The target is a Pseudoxanthomonas protein containing a regulator of ribonuclease activity B domain. Its site spans several strands, a neighbouring helical surface bearing methionines, and a loop rich in acidic residues.

Target sequence: MITHEQLVEMFDNMARETTWDLRKPLVWGYFFTHGSRAPLEAVVPLLQEQGYRVIALYLEDKDNRKDPDLWWLHVEKTEVHTPDSLHERNQALYRFAEEHGLAAYDGMDVGAID

Our starting minibinder, 75 residues long: MSEAEYLRALKIMYDLMKRLVQYFKQRYPELLEPVKKEVEKLKKELGTEYIFIVENGKGKFKIIMKGKIIFLNPL

This is the structural model for those sequences.
Amino acid sequence: MITHEQLVEMFDNMARETTWDLRKPLVWGYFFTHGSRAPLEAVVPLLQEQGYRVIALYLEDKDNRKDPDLWWLHVEKTEVHTPDSLHERNQALYRFAEEHGLAAYDGMDVGAID
Amino acid sequence: MSEAEYLRALKIMYDLMKRLVQYFKQRYPELLEPVKKEVEKLKKELGTEYIFIVENGKGKFKIIMKGKIIFLNPL
């Protein structure tokens, strides 16, 4: 689970290591996982209604054909965050995954707009 | 380090490498080949945090992975 302390460190790192203006929008990515495709596909319209863009819905490559499937839903939102607001977003996404029976809210990324 | 600890750390490393490859394959496919080359150099660095630089025709990018968080920073 991503903690508030990890987000404070993340923003400190971005301020030191990038030329980004953290007061301007960045592209924030969010990742959900589940053992099958259908529950992830079912939440796509709900996330789109909340302003997320769907980037991909894909099956993770397997090392062994007998391993269980793991599906990924990758969504993005272009916005401004602080450690506090991103913590609130992550808590909401953890609850969203639980409420909709998804296996996990399973990570995030950040990048500058292209 | 015990053998059990080493094998666990090795599995963590392979799981992170797999996640990086899948992430770039889907999100930034133009960087996939440079990332694969850097991941091969990291094969004996056991841990949950990785920092490396990749380059393509559009420029240089600093990649920072901290557990489930990935930064992609143009330089």

Structures and outcomes alike are computed, not measured: each effect reflects how a model rates the predicted interface. Every round changes the best design so far, and only improvements are carried forward.

Will R27K+F71I let the binder engage the target more strongly?

Result: Yes, far more strongly by prediction, and both changes stay. On the binder's first helix, Lys27 keeps arginine's contacts with target His74 and Glu76 and adds a salt bridge to Asp109. On its third strand, Ile71 packs against target Met10, Met14 and Val110 as phenylalanine does, and also reaches Trp20. We cannot credit either change alone.

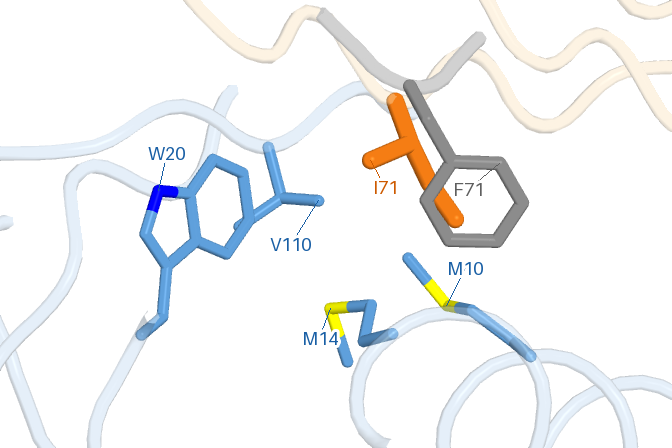
F71I beside target Met10, Met14, Trp20 and Val110, with the old side chain gray, the new one orange and target residues blue. Dashes in these pictures mark polar contacts in a single prediction; some don't hold up in repeat predictions, and the text doesn't count them.

Is D15R+Q26L something I'd regret ordering, binding-wise?

Result: Probably; predicted binding gets far worse. Beforehand, on the binder's first helix, Asp15 has no steady partner and Gln26 rests against target Tyr58. The variant cannot be placed reliably, so contacts offer no explanation.

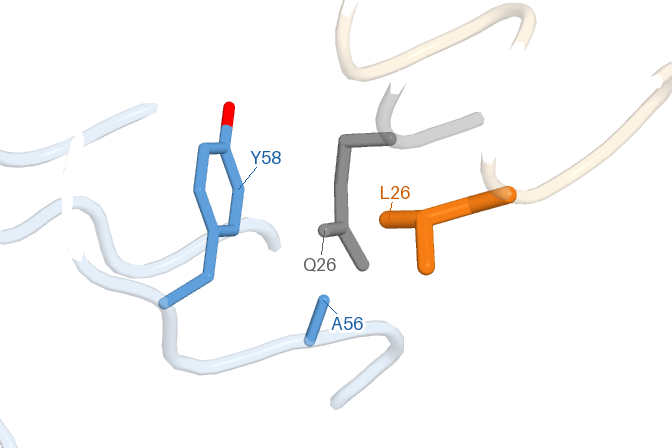
Q26L, with target Ala56 and Tyr58.

Would the K25E variant bind more weakly than the best design so far, or more strongly?

Result: More weakly, the prediction says. Lys25, on the same helix, forms a salt bridge with target Asp61. Glutamate puts a negative charge beside that acid, presumably turning attraction into repulsion.

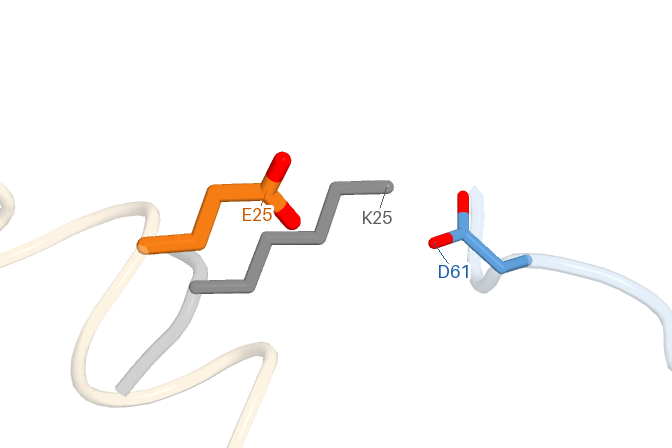
K25E, with target Asp61.

Does K27H+K68Y reduce binding to the target?

Result: Yes, it greatly reduces modelled binding. Binder Lys27 pairs with target Glu76 and Asp109, and Lys68, in a binder loop, with Asp106. Giving up those positive charges is a plausible cause, though the variant has no trustworthy pose to inspect.

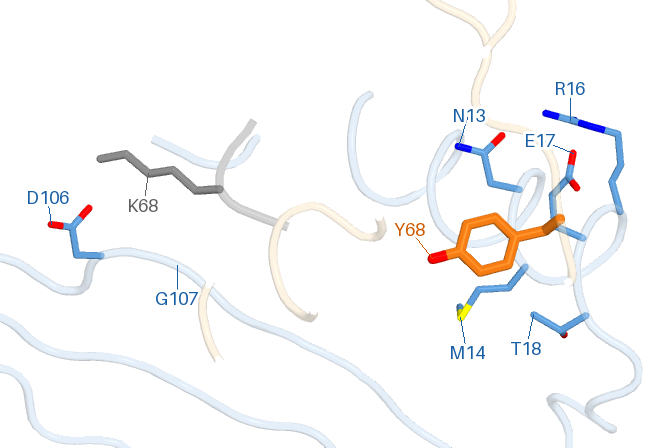
K68Y laid onto the earlier pose, with target residues including Glu17, Asp106 and Gly107.

Would N73A be a step backward for this binder?

Result: No, the prediction is more like standing still, so Asn73 remains. On the third strand, alanine loses the hydrogen bond to target Glu17's backbone but still touches Thr18 and Trp20. That bond may be dispensable, or new contacts elsewhere may compensate.

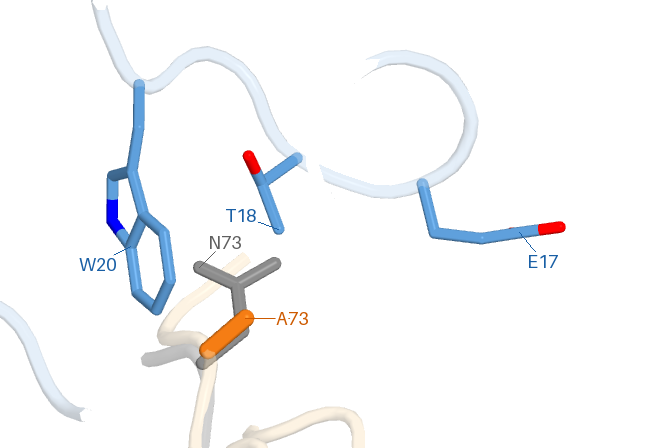
N73A, with target Glu17, Thr18 and Trp20.

Assume we introduce I70V. Is binding predicted to drop?

Result: Yes, it is predicted to drop steeply. Either residue pairs the binder's third strand with the backbone of target Met108 and Val110. Valine, one carbon smaller, loses the packing against target Asp109, and binder Lys18 loses its salt bridge to Asp63. These modest differences explain the large effect only partly.

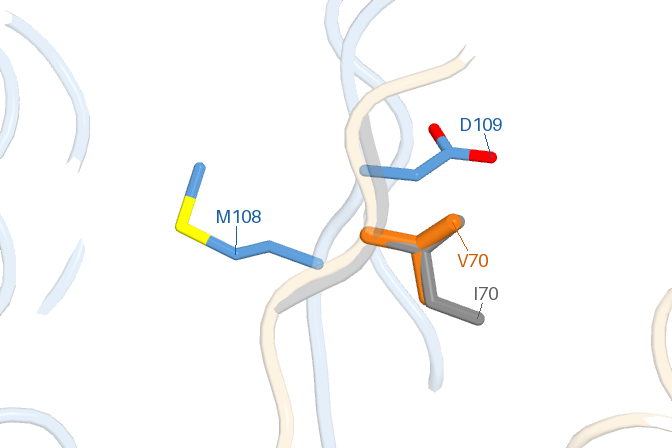
I70V, with target Met108 and Asp109.

Will K68N let the binder engage the target more strongly?

Result: No, far less strongly in the model. Asparagine keeps the backbone hydrogen bond with target Met108, but the salt bridge to Asp106 becomes an ordinary hydrogen bond. Added packing against target Ile2 and Gly107 does not compensate, which suggests that the charge matters.

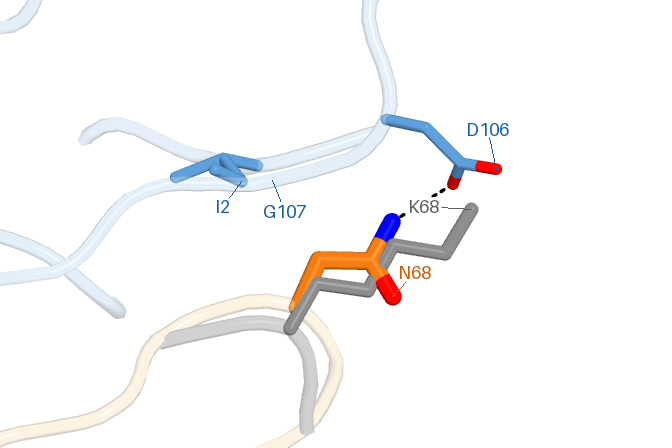
K68N, with target Ile2, Asp106 and Gly107.

Would I regret ordering L72R?

Result: Probably; computed binding is much worse. Leu72, on the binder's third strand, shares a backbone hydrogen bond with target Val110. A long, charged side chain might disturb that pairing, but the variant's placement is too uncertain to tell.

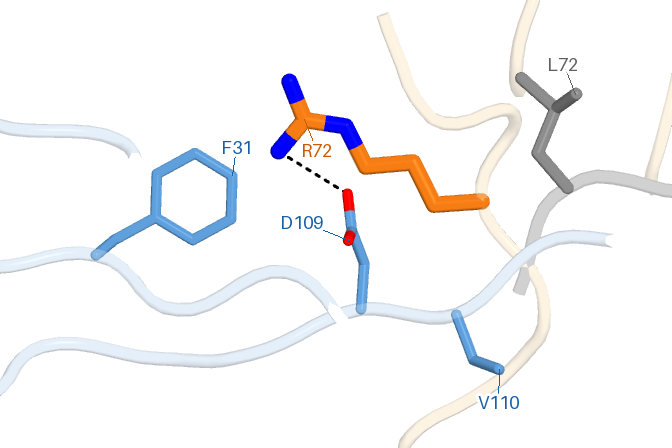
L72R, with target Phe31, Asp109 and Val110.

Would the Q26E variant be weaker than the best design so far, or stronger?

Result: Much stronger by prediction, and we carry it forward. Where glutamine lies against target Tyr58, glutamate touches Ala56 and hydrogen-bonds to His74. A carboxylate is a good acceptor for histidine, which may explain the gain, although other contacts along the binder's helix rearrange too.

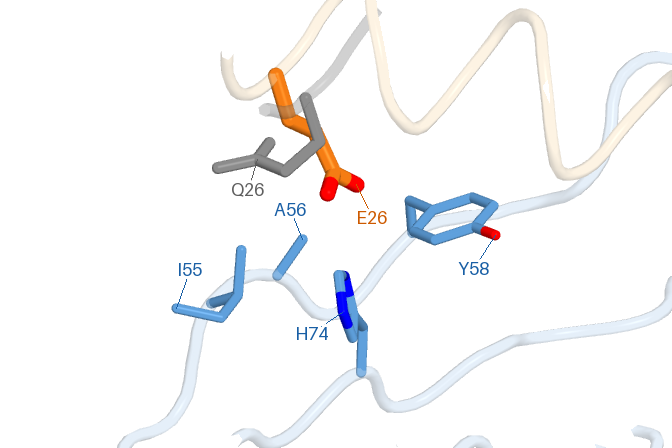
Q26E, with the old binder laid onto the new pose beside target Ile55, Ala56, Tyr58 and His74.

Does R19Y reduce binding to the target?

Result: Yes, predicted binding falls sharply. From the binder's helix, Arg19 lies against target Phe31, Trp72 and Gly107 and hydrogen-bonds to the backbone of Met108. Tyrosine retains only the Trp72 contact. Its rigid ring apparently cannot match arginine's flexible reach and polar tip.

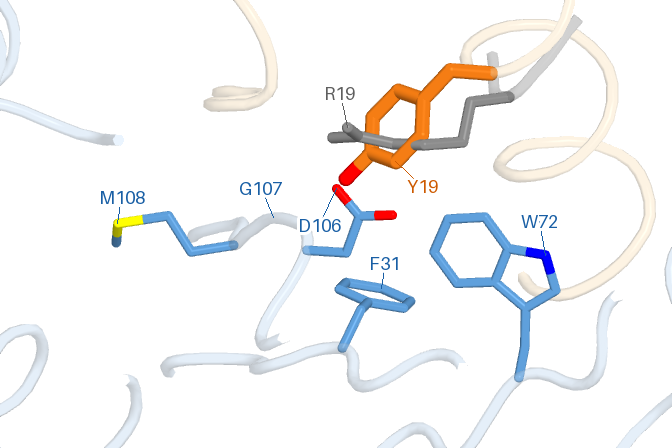
R19Y, with the old binder laid onto the new pose beside target Phe31, Trp72, Gly107 and Met108.

Would Y14R+I69S be a step backward?

Result: Yes, modelled binding worsens greatly. Binder Tyr14, on the helix, hydrogen-bonds to target Asp63, while Ile69, on the third strand, nestles among target Ile2, Met10 and Met108. Small, polar serine seems ill suited to that greasy patch, but no dependable pose emerges and either change could be responsible.

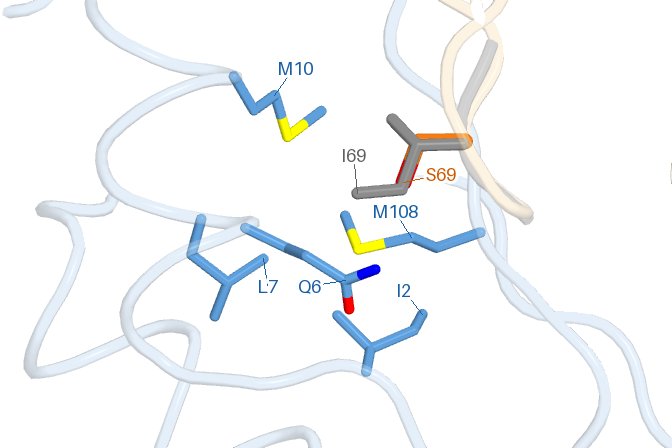
I69S laid onto the earlier pose, with target residues including Ile2, Met10 and Met108.

Assume L72R is introduced again, now alongside Glu26. Is binding predicted to drop?

Result: Yes, the predicted drop is again large. Here binder Leu72 leans on target Asp109 as well as pairing with Val110. Arginine might look attractive beside an aspartate, yet once more the model finds no convincing arrangement.

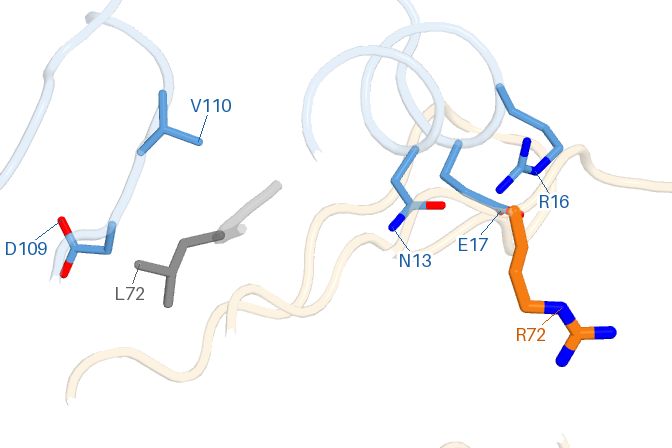
L72R laid onto the earlier pose, with target residues including Glu17, Asp109 and Val110.

Will N73L let the binder hold the target more strongly?

Result: No, less strongly, as computed. Binder Asn73 now hydrogen-bonds to both target Trp20 and the backbone of Glu17. Leucine makes neither bond and simply rests against Glu17 and Thr18. Since alanine is tolerated in an earlier round, leucine's bulk or lost contact with Trp20 may be the trouble.

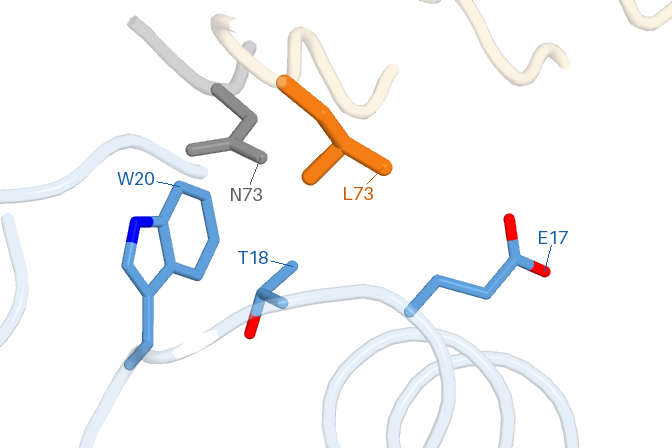
N73L, with target Glu17, Thr18 and Trp20.

Is L72Y an order I'd regret?

Result: Probably; expected binding gets far worse. Leucine's contacts with target Asp109 and Val110 vanish, and tyrosine finds no lasting partner. The binder shifts, and its Glu26 loses the hydrogen bond to target His74. Like arginine, tyrosine may be too large or polar here.

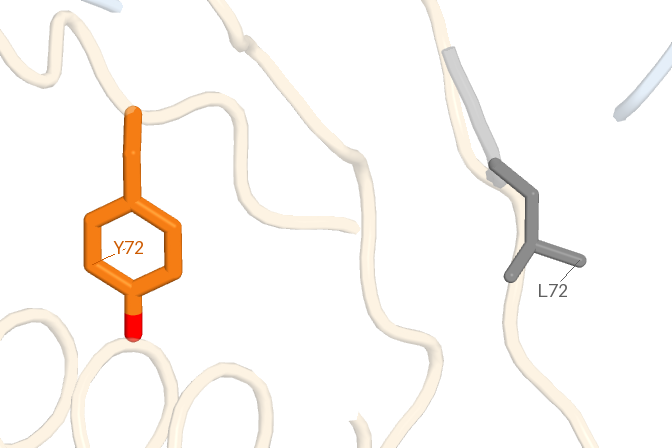
L72Y, with the old binder laid onto the new pose and no target residue near enough to draw.

Would the K68W variant bind more weakly or more strongly?

Result: More weakly, by prediction. Tryptophan keeps the backbone bond to target Met108 and lies against Ile2 and Asp106, but cannot form lysine's salt bridge. As with asparagine, packing seems a poor substitute for charge.

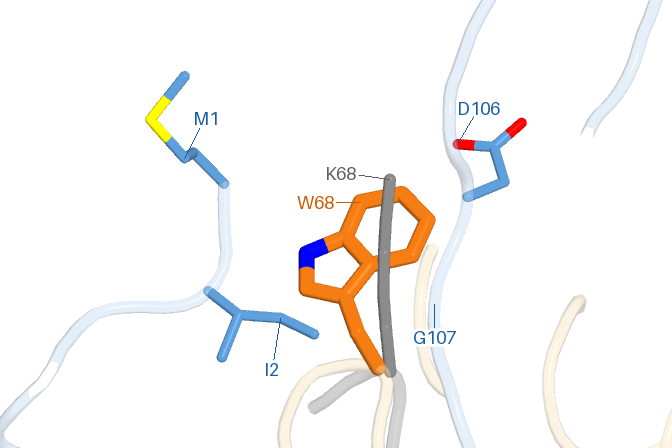
K68W, with target Met1, Ile2, Asp106 and Gly107.

Does K68G+I69V reduce binding?

Result: Yes, it greatly reduces predicted binding. Gly68 merely grazes the target, without the bridge to Asp106, and Val69 keeps target Met10 and Met108 but loses Ile2. Neighbouring binder Ile70 also loses its backbone bond to Met108, so together the changes may loosen the strand pairing.

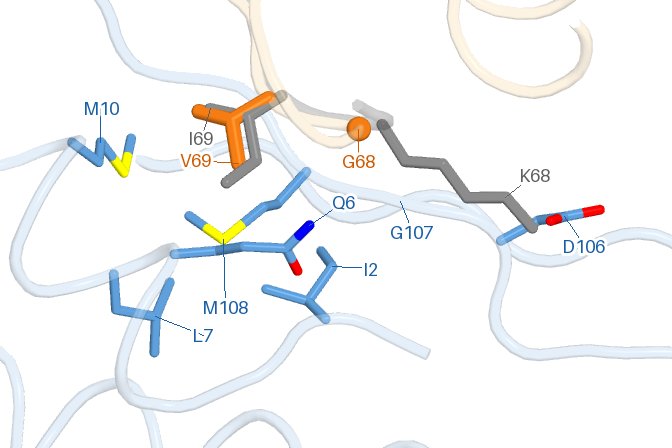
K68G+I69V, with target residues including Ile2, Met10, Asp106 and Met108.

Would K18N+K62H set this binder back?

Result: Yes, a long way in the model. Lys18, on the binder's helix, forms salt bridges with target Glu60 and Asp63, and Lys62, on its second strand, with Glu17. Largely neutral replacements would probably forfeit these, but without a reliable pose we cannot check.

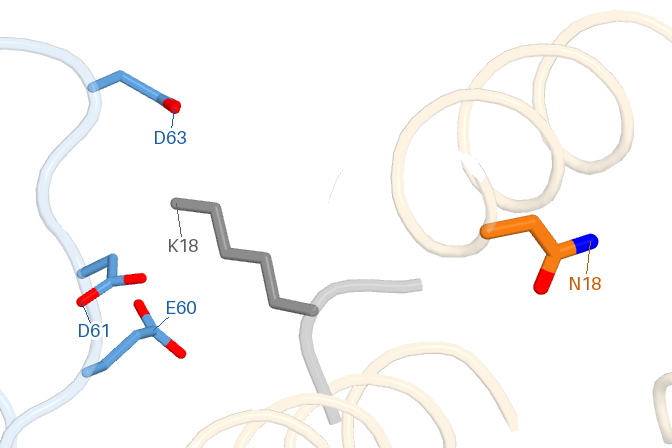
K18N laid onto the earlier pose, with target Glu60, Asp61 and Asp63.

Assume D15R is introduced alone. Is binding predicted to drop?

Result: No, it is predicted to rise, and the change is kept. Where aspartate has no steady contact, arginine forms a salt bridge with target Glu60 and packs against target Leu70 and Trp72. Both its length and its charge seem useful. This casts suspicion on Q26L in the earlier pair, although that change is never tested alone.

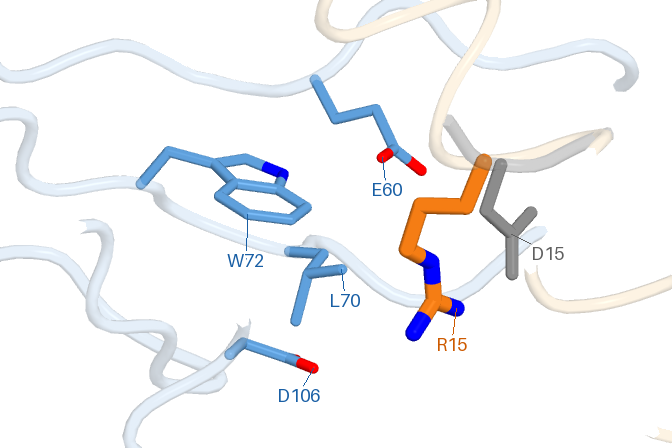
D15R, with target Glu60, Leu70, Trp72 and Asp106.

The best design overall carries D15R+Q26E+R27K+F71I and is predicted to bind far better than the start, with a confidently modelled interface.

Its sequence: MSEAEYLRALKIMYRLMKRLVQYFKEKYPELLEPVKKEVEKLKKELGTEYIFIVENGKGKFKIIMKGKIIILNPL

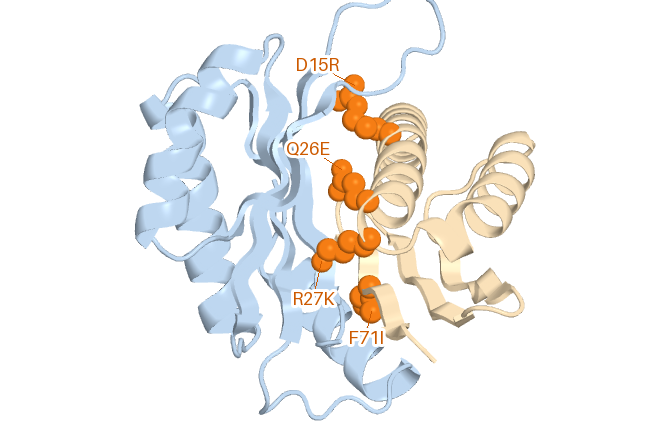
The final complex, with the target pale blue, the binder pale orange and side chains that differ from the start as orange spheres.

So what does this target want? Along the binder's first helix, the predictions favor long, positive side chains: Arg15 and Lys18 facing the target's acidic loop, Arg19 across target Phe31 and Trp72, and Lys27 beside target Glu76. Charge preference is local, however. Glutamate is disfavored at binder position 25 but favored at 26, where it touches target Ala56, even though its hydrogen bond to His74 is absent from the final model.

Along the binder's third strand, they favor intact backbone pairing with target Met108 and Val110, and aliphatic side chains. That means Ile69 and Ile71 against the target's methionines, isoleucine over valine at 70, and leucine over arginine or tyrosine at 72. Binder position 73 accepts asparagine or alanine better than leucine, while position 68 does best with lysine facing target Asp106. Above all, the predictions argue against removing that charge, trimming the strand's isoleucines, or crowding the strand with larger residues.